How does an antibody grip a surface that offers so little to hold? This site on a 4-oxalocrotonate tautomerase-like domain-containing protein from Burkholderiaceae is mostly helical, with small alanines and valines scattered among polar and charged side chains. A binder has to cover the nonpolar patches while accommodating neighbours that are costly to pull out of water.

The target sequence: MPTLEVYLPQGHADDRKASLIQGLTQATVDAIGAPAESVRILLSELPATNIGLGGKLTPAGLPVIIAILIAGRTDAQKEALIAALSETSVAVLDVPLQATRVIIKDIPNTSFGLGGQTARALGR

The starting antibody Fv: VH: QVQLVQSGAEVKKPGASVKVSCKASGYTSTIRIINWVRQAPRQGLEWMGMIDLNVGVTRYAQKFKDRVTMTRDTSTSTVYMELSSLRSEDTAVYYCARLAFEDLKHGWGSYWGQGTLVTVSS VL: DIVMTQTPLSLSVTPGQPASISCRSSESLDYPDYEPGVYWYLHKPGQPPQLLIYLVSNRFSGVPDRFSGSGSGTDFTLKISRVEAEDVGVYYCMQQLGTLVTFGGGTKVEIK

Predicted starting complex, target first:
């Protein structure tokens, strides 16, 4: 049940954003074996005035992807996920690989709620 | 071990089209972007374009954009490059390549197909 | 499209002597806080191109330390401190910014 928070600059066309959601979903399926229907993606578009790096406004501060996972994936799966999400971002957003940032947050199954119940209570 | 295996040599007449295939195998879960690069006799390397195997996004060099089409078949991990309206100047070795990239497991890499000779003659 | 202008077109080098190859881009390749996407390849006849240097100055695995890369902005250089017979071939610089790629015209290195 991965949740991806994706930060990107404003200005991409709607069909490019749709391609990004599709590509990041498939990248997650391929890398960690999550069912496609369980992958949630939230795109947050930032204006140029809201993107900073090293104390300066720059598009080089994006894209950033925060991948929130219920703990239990292997180091190899996490490595595959970082690589796949980064390359998908390069292909769809046309950014240098070096500008991509992927942060994986493992959370306990007691800290993920679905329908008012913890993932642990649901057998996850 | 990533491998890129291309289709065999072709002989074409001017005005025809050619479609070259490139099958990715081995560590395929990490192969997303495939580039096409050609080299005509006594010429340098010339980038033609790329396709993302996962989502099918393409980018073409300006020189080729009106004559080249790249497609993929995700079920076979295969990409295709089709060049139309062939001229004698299109005689070249055509490569598919995973250009310089970083793989966390294997570090930096660059993988090239074996090349496909396309000869355009009357 | 970014143009990569590579000089010289050819070098004829006495074994053991240094060689230097220059590559100039039509636009700055600097990206804030990151190394430019500049790469060097060696292409020998009958073989696919071989990666030598990635991100301006980093030697690819197995590449001898006599190869070094440097540069920033629009100007990039590959140096071979002592040319050996196995170094013969055509050298290419390459830029990769996002998904668009450009090769330099190539520099043929030969032994005198």
């Amino acid at each position: 049940m991965p949740t991806l928070e994706v930060y990107l600059p404003q200005g991409h066309a709607d069909d490019r954003k749709a391609s990004l959601i599709q590509g990041l979903t498939q990248a997650t399926v391929d890398a960690i074996g999550a069912p496609a229907e369980s992958v949630r993606i939230l795109l947050s578009e930032l204006p140029a005035t809201n993107i900073g790096l090293g104390g300066k406004l720059t598009p080089a501060g994006l894209p950033v992807i925060i991948a929130i996972l219920i703990a239990g994936r292997t180091d190899a799966q996490k490595e595959a996920l970082i690589a796949a999400l980064s390359e998908t971002s390069v292909a769809v957003l046309d950014v240098p690989l070096q500008a991509t940032r992927v942060i994986i947050k493992d959370i306990p199954n007691t800290s993920f709620g679905l329908g008012g119940q913890t993932a642990r209570a649901l057998g996850r | 071990q990533v491998q890129l295996v291309q289709s065999g040599a072709e002989v074409k007449k001017p005005g025809a089209s050619v479609k070259v295939s490139c099958k990715a195998s081995g560590y395929t879960s990490t192969i997303r972007i495939i580039n096409w690069v050609r080299q005509a006799p006594r010429q340098g390397l010339e980038w033609m374009g790329m396709i993302d195997l996962n989502v099918g996004v393409t980018r073409y060099a300006q020189k080729f954009k009106d004559r080249v089409t790249m497609t993929r078949d995700t079920s076979t991990s295969t990409v295709y490059m089709e060049l139309s309206s062939l001229r004698s100047e299109d005689t070249a070795v055509y490569y598919c390549a995973r250009l310089a990239f970083e793989d966390l497991k294997h570090g930096w890499g660059s993988y090239w197909g074996q090349g496909t000779l396309v000869t355009v003659s009357s | 499209d970014i143009v990569m202008t590579q000089t010289p077109l050819s070098l004829s080098v006495t074994p053991g002597q240094p060689a230097s190859i220059s590559c100039r881009s039509s636009e700055s390749l600097d990206y804030p806080d990151y190394e430019p996407g500049v790469y060097w390849y060696l292409h020998k006849p009958g073989q696919p191109p071989q990666l030598l240097i990635y991100l301006v100055s980093n030697r690819f695995s197995g590449v001898p330390d006599r190869f070094s890369g440097s540069g920033s902005g629009t100007d990039f250089t590959l140096k071979i401190s002592r040319v050996e017979a196995e170094d013969v071939g055509v050298y290419y610089c390459m830029q990769q910014l996002g998904t668009l790629v450009t090769f330099g015209g190539g520099t043929k290195v030969e032994i005198k």

Every structure and every verdict on binding here comes from computation, not measurement. The prefixes H: and L: mark the antibody's heavy and light chains, and numbering runs sequentially along each chain rather than following an antibody scheme. Each mutant is built on, and compared with, the best design so far, called the incumbent.

What does L:p.Tyr34Phe, which removes a hydroxyl from CDR-L1, do?

Result: The mutation is predicted to be neutral and is not kept. Either ring rests against target Gln98 and Ala99, suggesting that the hydroxyl adds little. Elsewhere, H:Arg32 loses its salt bridge to target Asp30 and H:Leu104 leaves target Glu79, with no evident net cost.

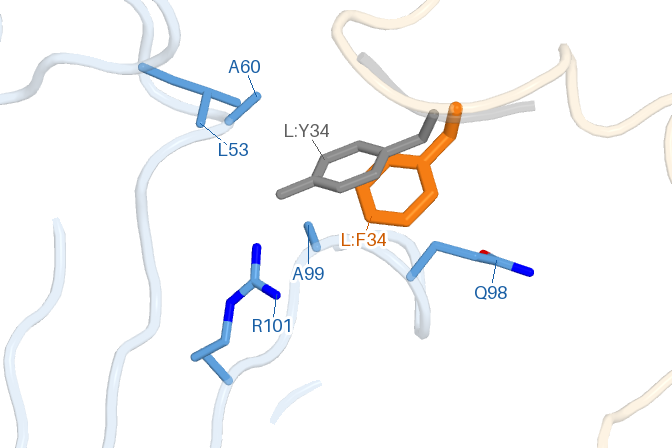
L:p.Tyr34Phe, with the old side chain in gray, the new one in orange, and target residues including Gln98 and Ala99 in blue. Here and below, any dashes link polar atoms that lie close in one sampled model; some don't hold up in repeat predictions, and the text doesn't count them.

How does L:p.Pro36Leu, further along the same loop, compare?

Result: Predicted affinity is about the same, so the incumbent stays. Proline and leucine both merely graze target Gln98, and a new contact between L:Tyr34 and target Ala60 makes no apparent difference.

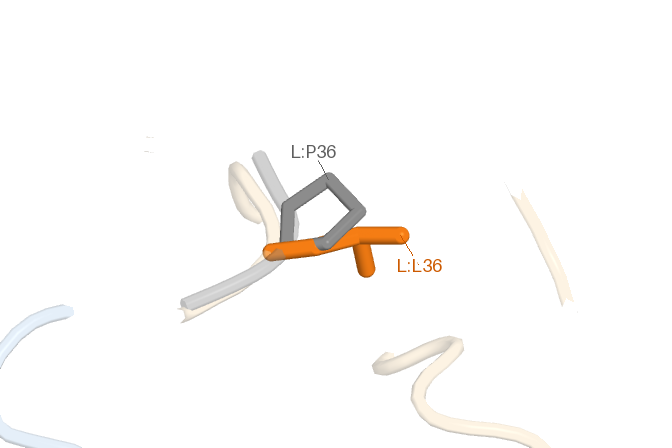
L:p.Pro36Leu, with no target residue near enough to be drawn.

What happens when H:p.Asp52Glu in CDR-H2 is paired with L:p.Leu97Asp in CDR-L3?

Result: The modelled interface improves, and both mutations are carried forward. H:Glu52 lies against target Ala91, as the shorter aspartate did. L:Asp97 gives up the leucine's packing against target Pro96 and only brushes that residue and target Asp94.

The gains appear elsewhere: H:Val55 meets target Ser19, L:Pro32 meets target Leu53, and L:Asp33 forms a salt bridge with target Arg101. The loops may be settling differently, but neither mutation can be credited alone.

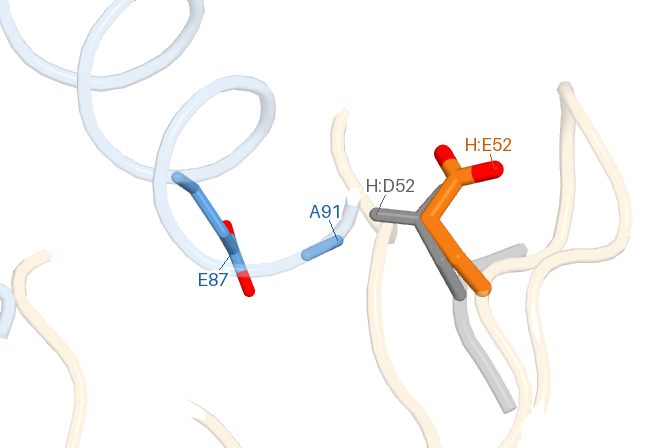
H:p.Asp52Glu beside target Glu87 and Ala91.

What comes of reversing a CDR-H2 charge with H:p.Arg59Glu?

Result: This mutant ties with the incumbent in silico and is set aside. The arginine sits near the like charge of target Arg16 but also pairs with target Asp94, whereas the glutamate finds no lasting partner. Losing a repulsion and an attraction together may roughly cancel out. Packing also lapses between H:Leu104 and target Ala83, and between L:Thr99 and target Val90.

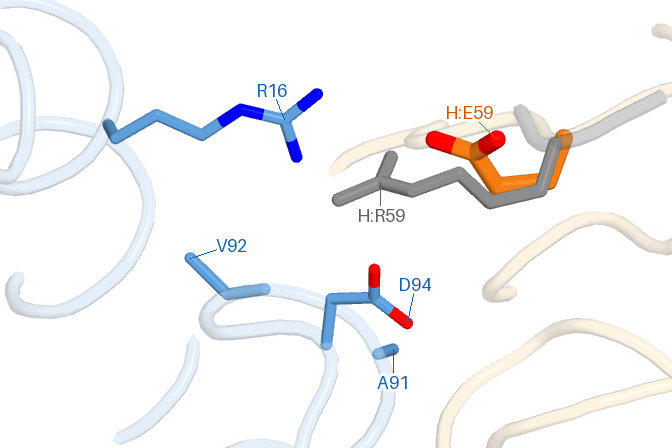
H:p.Arg59Glu with target Arg16, Ala91, Val92 and Asp94.

How does a smaller ring in CDR-L1, from L:p.Tyr31His, fare?

Result: Predicted affinity is higher, making this the new incumbent. The local contacts do not explain why. Tyrosine hydrogen-bonds to the backbone of target Ala60 and leans on target Ala60, Pro96 and Ala99, while histidine keeps no consistent contact.

Perhaps the smaller ring lets other residues approach. H:Thr30 now reaches target Ala80, H:Glu102 reaches target Leu97, and L:Asp33 replaces L:Pro32 against target Leu53, although H:Leu104 parts from target Ala83.

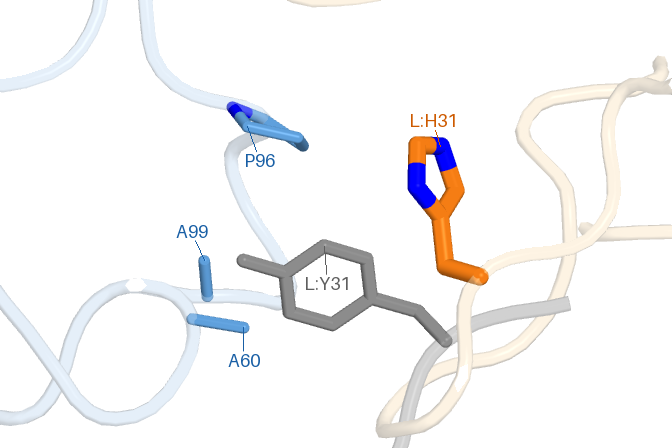
L:p.Tyr31His near target Ala60, Pro96 and Ala99.

What is the effect of H:p.Asn54Thr in CDR-H2?

Result: The mutant underperforms in silico, and asparagine stays. Both side chains sit against target Gln26, so the contacts offer no explanation. Threonine branches closer to the backbone, which might suit this loop less well.

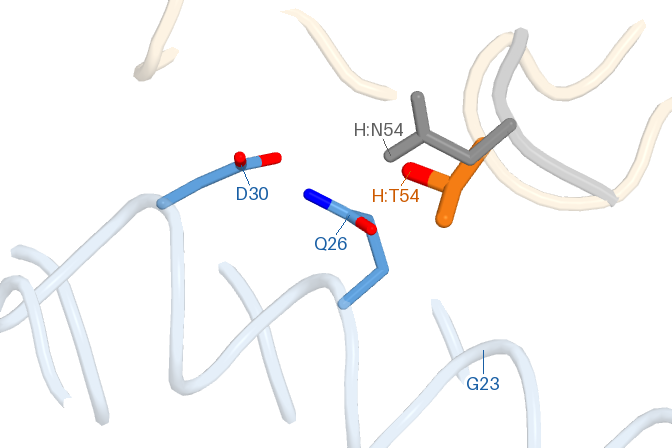
H:p.Asn54Thr with target Gly23, Gln26 and Asp30.

What about H:p.Arg32Ser in CDR-H1 together with L:p.Leu55Trp in CDR-L2?

Result: Predicted affinity is lower, and neither mutation is kept. Serine still touches target Glu87 and makes a backbone hydrogen bond with it, but lacks the arginine's salt bridge to target Asp30 and its packing against target Ala27. Tryptophan makes fuller contact with target Gln98 than leucine does. The missing salt bridge is a plausible cause, though the two mutations cannot be separated here.

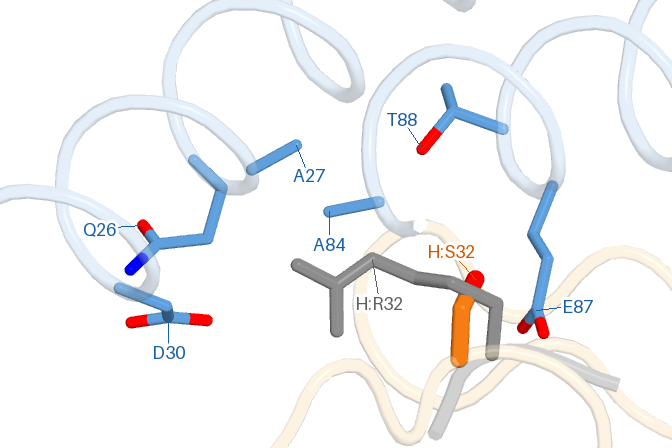
H:p.Arg32Ser among target residues including Ala27, Asp30 and Glu87.

How does CDR-L1 respond to L:p.Pro36Tyr?

Result: The modelled interface deteriorates sharply, so the incumbent stands. Proline's glancing contact with target Gln98 disappears, and tyrosine establishes nothing in its place. H:Glu102 loses target Leu97 and L:Thr99 loses target Ala91, while L:His31 picks up target Ala60. These scattered changes suggest that trading a rigid proline for a bulky aromatic disturbs how the loops sit.

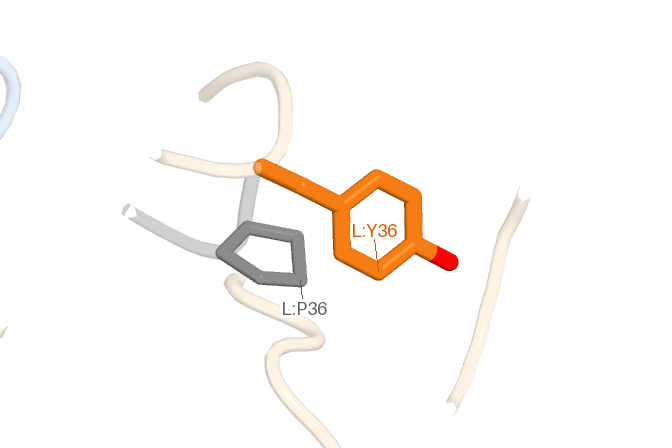
L:p.Pro36Tyr, with no target residue within drawing range.

What follows from combining H:p.Arg32Lys with H:p.Arg59Tyr?

Result: The pair is predicted to be strongly deleterious and is dropped. In the incumbent, H:Arg32 spans target Ala27, Asp30 and Glu87, and H:Arg59 lies near target Arg16. The mutant cannot be placed reliably on the target, leaving no new contacts to interpret. Keeping a positive charge at H:32 is not enough in this combination, but either mutation could be responsible.

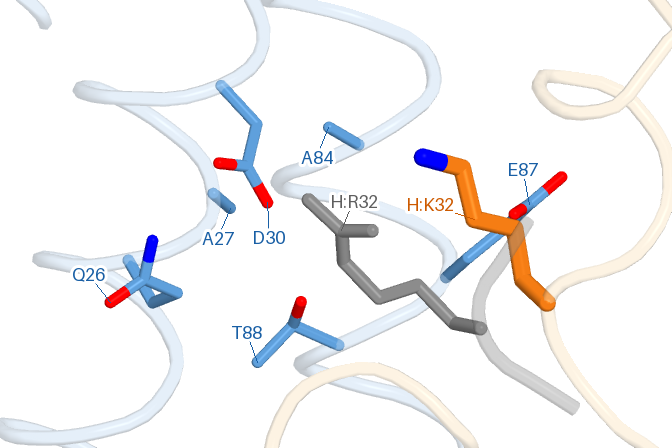
H:p.Arg32Lys, with Ala27, Asp30 and Glu87 among the target residues shown.

What does L:p.Pro36Leu do when made on the current incumbent?

Result: This time predicted affinity is lower, and proline is retained. Either residue still only skims target Gln98, but H:Glu102 loses its packing against target Leu97. The starting design has no such contact to lose, which may be why the same mutation is predicted to be neutral there. A mutation's effect can depend on its background.

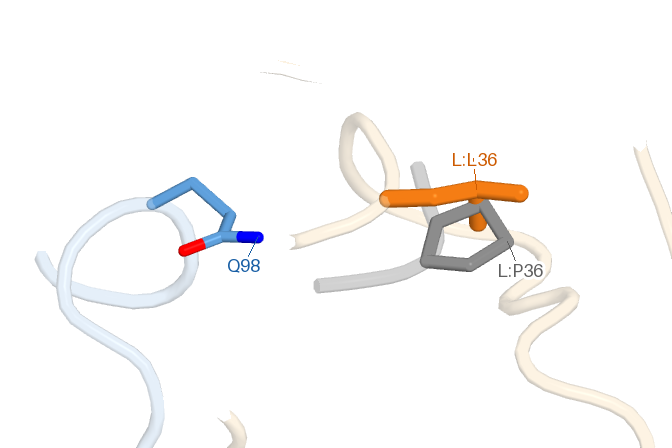
L:p.Pro36Leu alongside target Gln98.

How do H:p.Arg32His and L:p.Asp33Thr, one in each chain's first CDR, perform together?

Result: They underperform in silico and are left behind. Histidine hardly reaches target Glu87 and forfeits the contacts with target Ala27 and Asp30, as might be expected of a shorter, mostly uncharged side chain. Threonine preserves the aspartate's contact with target Leu53. Elsewhere, H:Thr30 and H:Glu102 separate from target Ala80 and Leu97 respectively, and L:His31 gains target Ala60. Both mutations may contribute to the outcome.

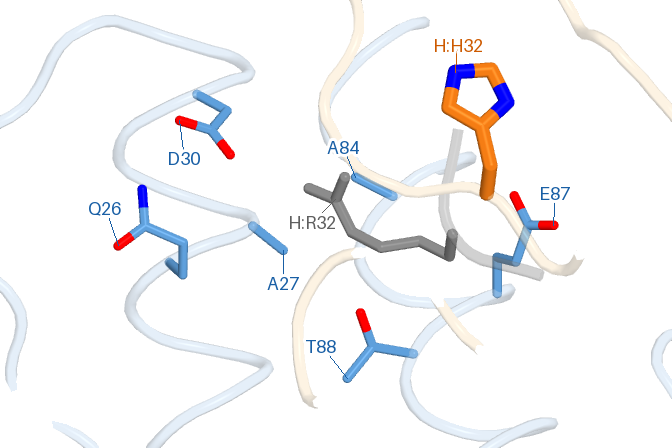
H:p.Arg32His with target residues including Asp30, Glu87 and Thr88.

What if H:p.Ile33Lys in CDR-H1 accompanies H:p.Arg59Phe?

Result: Predicted affinity is much lower, and the incumbent is unchanged. H:Ile33 nestles against target Glu87, Val90 and Ala91 and makes a backbone hydrogen bond with that glutamate, while H:Arg59 neighbours target Arg16. No trustworthy model of the mutant complex emerges. Burying lysine's charge against valine and alanine would probably be costly, but the phenylalanine cannot be ruled out.

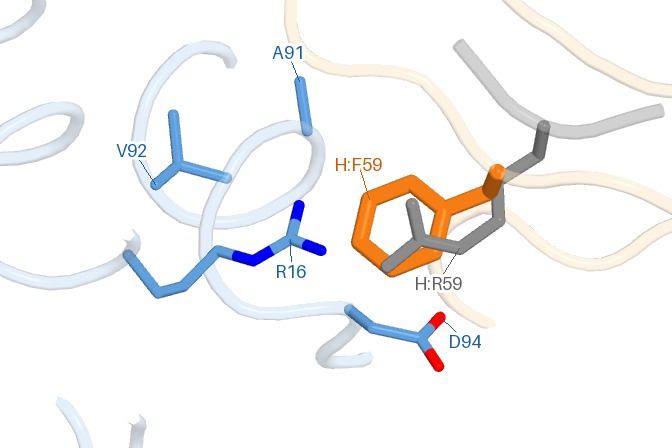
H:p.Arg59Phe near target Arg16, Ala91, Val92 and Asp94.

What does switching from acid to base with H:p.Glu52Lys bring?

Result: The mutation is predicted to be highly deleterious, so glutamate remains. Its contact with target Ala91 does not explain a charge preference, and the lysine mutant yields no dependable binding geometry. Since aspartate and glutamate are both accommodated, an acid here may help organize the antibody's own loops.

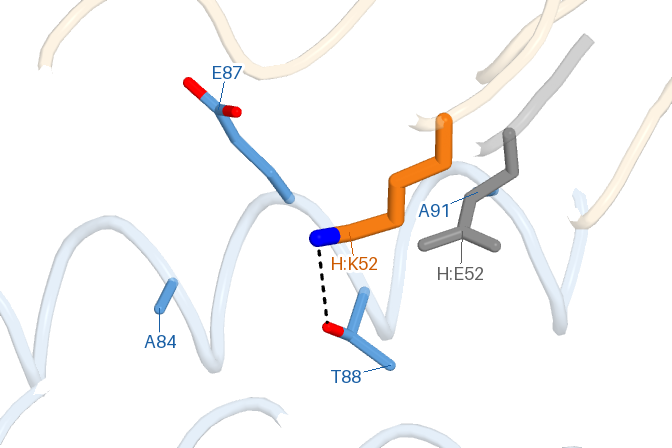
H:p.Glu52Lys with target Ala84, Glu87, Thr88 and Ala91.

How does H:p.Glu102Pro in CDR-H3 play out?

Result: The mutant outperforms the incumbent in silico and replaces it. Like glutamate, proline rests on target Leu97, and L:Leu55 now packs against target Gln98. A nonpolar ring is plausibly a better neighbour for leucine than a charged side chain, and it may also stiffen the loop.

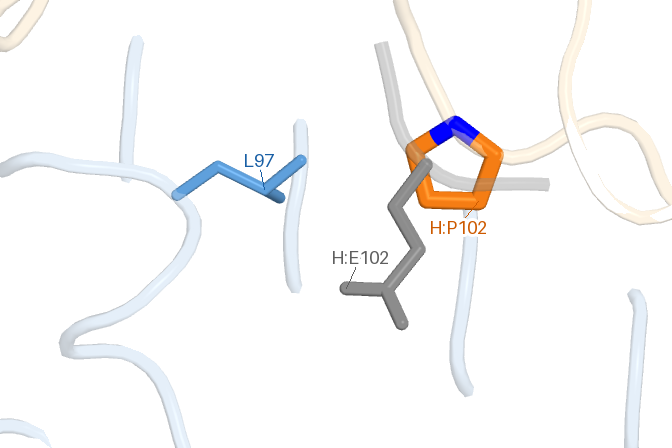
H:p.Glu102Pro next to target Leu97.

What happens with H:p.Arg32Asn on its own?

Result: The modelled interface deteriorates, and arginine is kept. Asparagine still touches target Glu87 and hydrogen-bonds to target Thr88, and it adds a hydrogen bond to the backbone of target Ala84. However, it loses the salt bridge to target Asp30, the packing against target Ala27 and the backbone hydrogen bond with target Glu87. With no second mutation involved, this is the clearest sign that arginine's reach and charge probably matter.

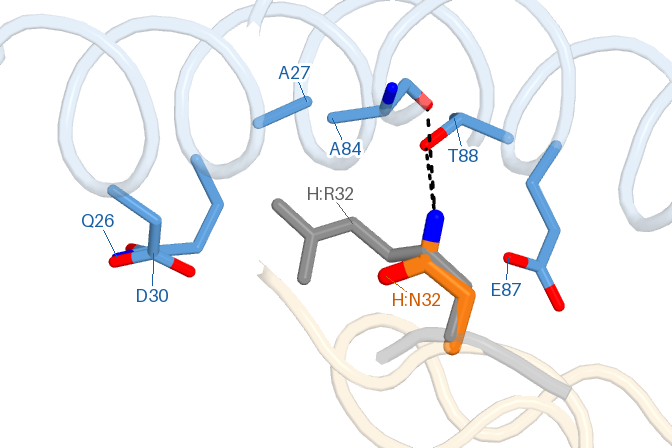
H:p.Arg32Asn amid target residues including Asp30, Ala84, Glu87 and Thr88.

The best design overall carries H:p.Asp52Glu, H:p.Glu102Pro, L:p.Tyr31His and L:p.Leu97Asp. Its predicted affinity is much higher than the starting design's, and its interface is modelled with confidence.

Its sequence: VH: QVQLVQSGAEVKKPGASVKVSCKASGYTSTIRIINWVRQAPRQGLEWMGMIELNVGVTRYAQKFKDRVTMTRDTSTSTVYMELSSLRSEDTAVYYCARLAFPDLKHGWGSYWGQGTLVTVSS VL: DIVMTQTPLSLSVTPGQPASISCRSSESLDHPDYEPGVYWYLHKPGQPPQLLIYLVSNRFSGVPDRFSGSGSGTDFTLKISRVEAEDVGVYYCMQQDGTLVTFGGGTKVEIK

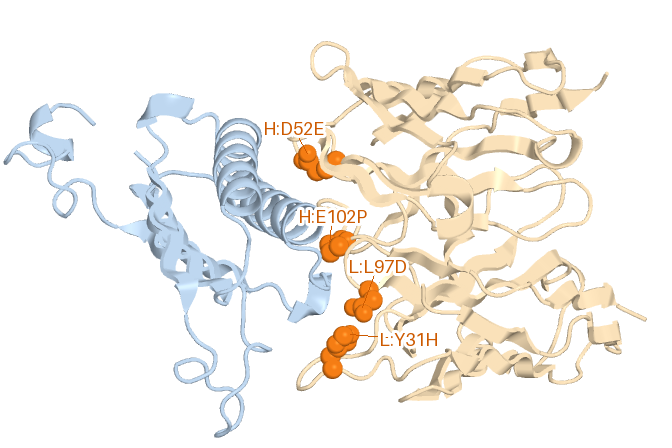
The whole final complex, with the target in pale blue, the antibody in pale orange, and side chains that differ from the start as orange spheres.

So what does this target want from a binder? The predictions favor arginines facing its acids: H:Arg32 at target Asp30, H:Arg98 at target Glu87 and H:Arg59 at target Asp94. The case is strongest for H:Arg32, since H:Arg98 is never varied and glutamate at H:59 is predicted to be neutral. In the opposite charge arrangement, L:Asp33 pairs with target Arg101.

Between the charges, the models favor compact, largely nonpolar packing, with H:Ile33 over target Val90 and Ala91, H:Pro102 against target Leu97, and H:Leu104 by target Glu79 and Ala80. The light chain adds an aromatic ring at L:34 over target Gln98 and Ala99, and hydrogen bonds from L:Thr99 to target Asp94. For less obvious reasons, they also prefer an acid at H:52, asparagine over threonine at H:54, histidine over tyrosine at L:31, and proline at L:36.

The changes to avoid, on these predictions, are a shorter side chain at H:32, lysine at H:52 and added bulk at L:36. Lysine at H:32 or H:33 and aromatics at H:59 are also suspect, although each appears only alongside another mutation.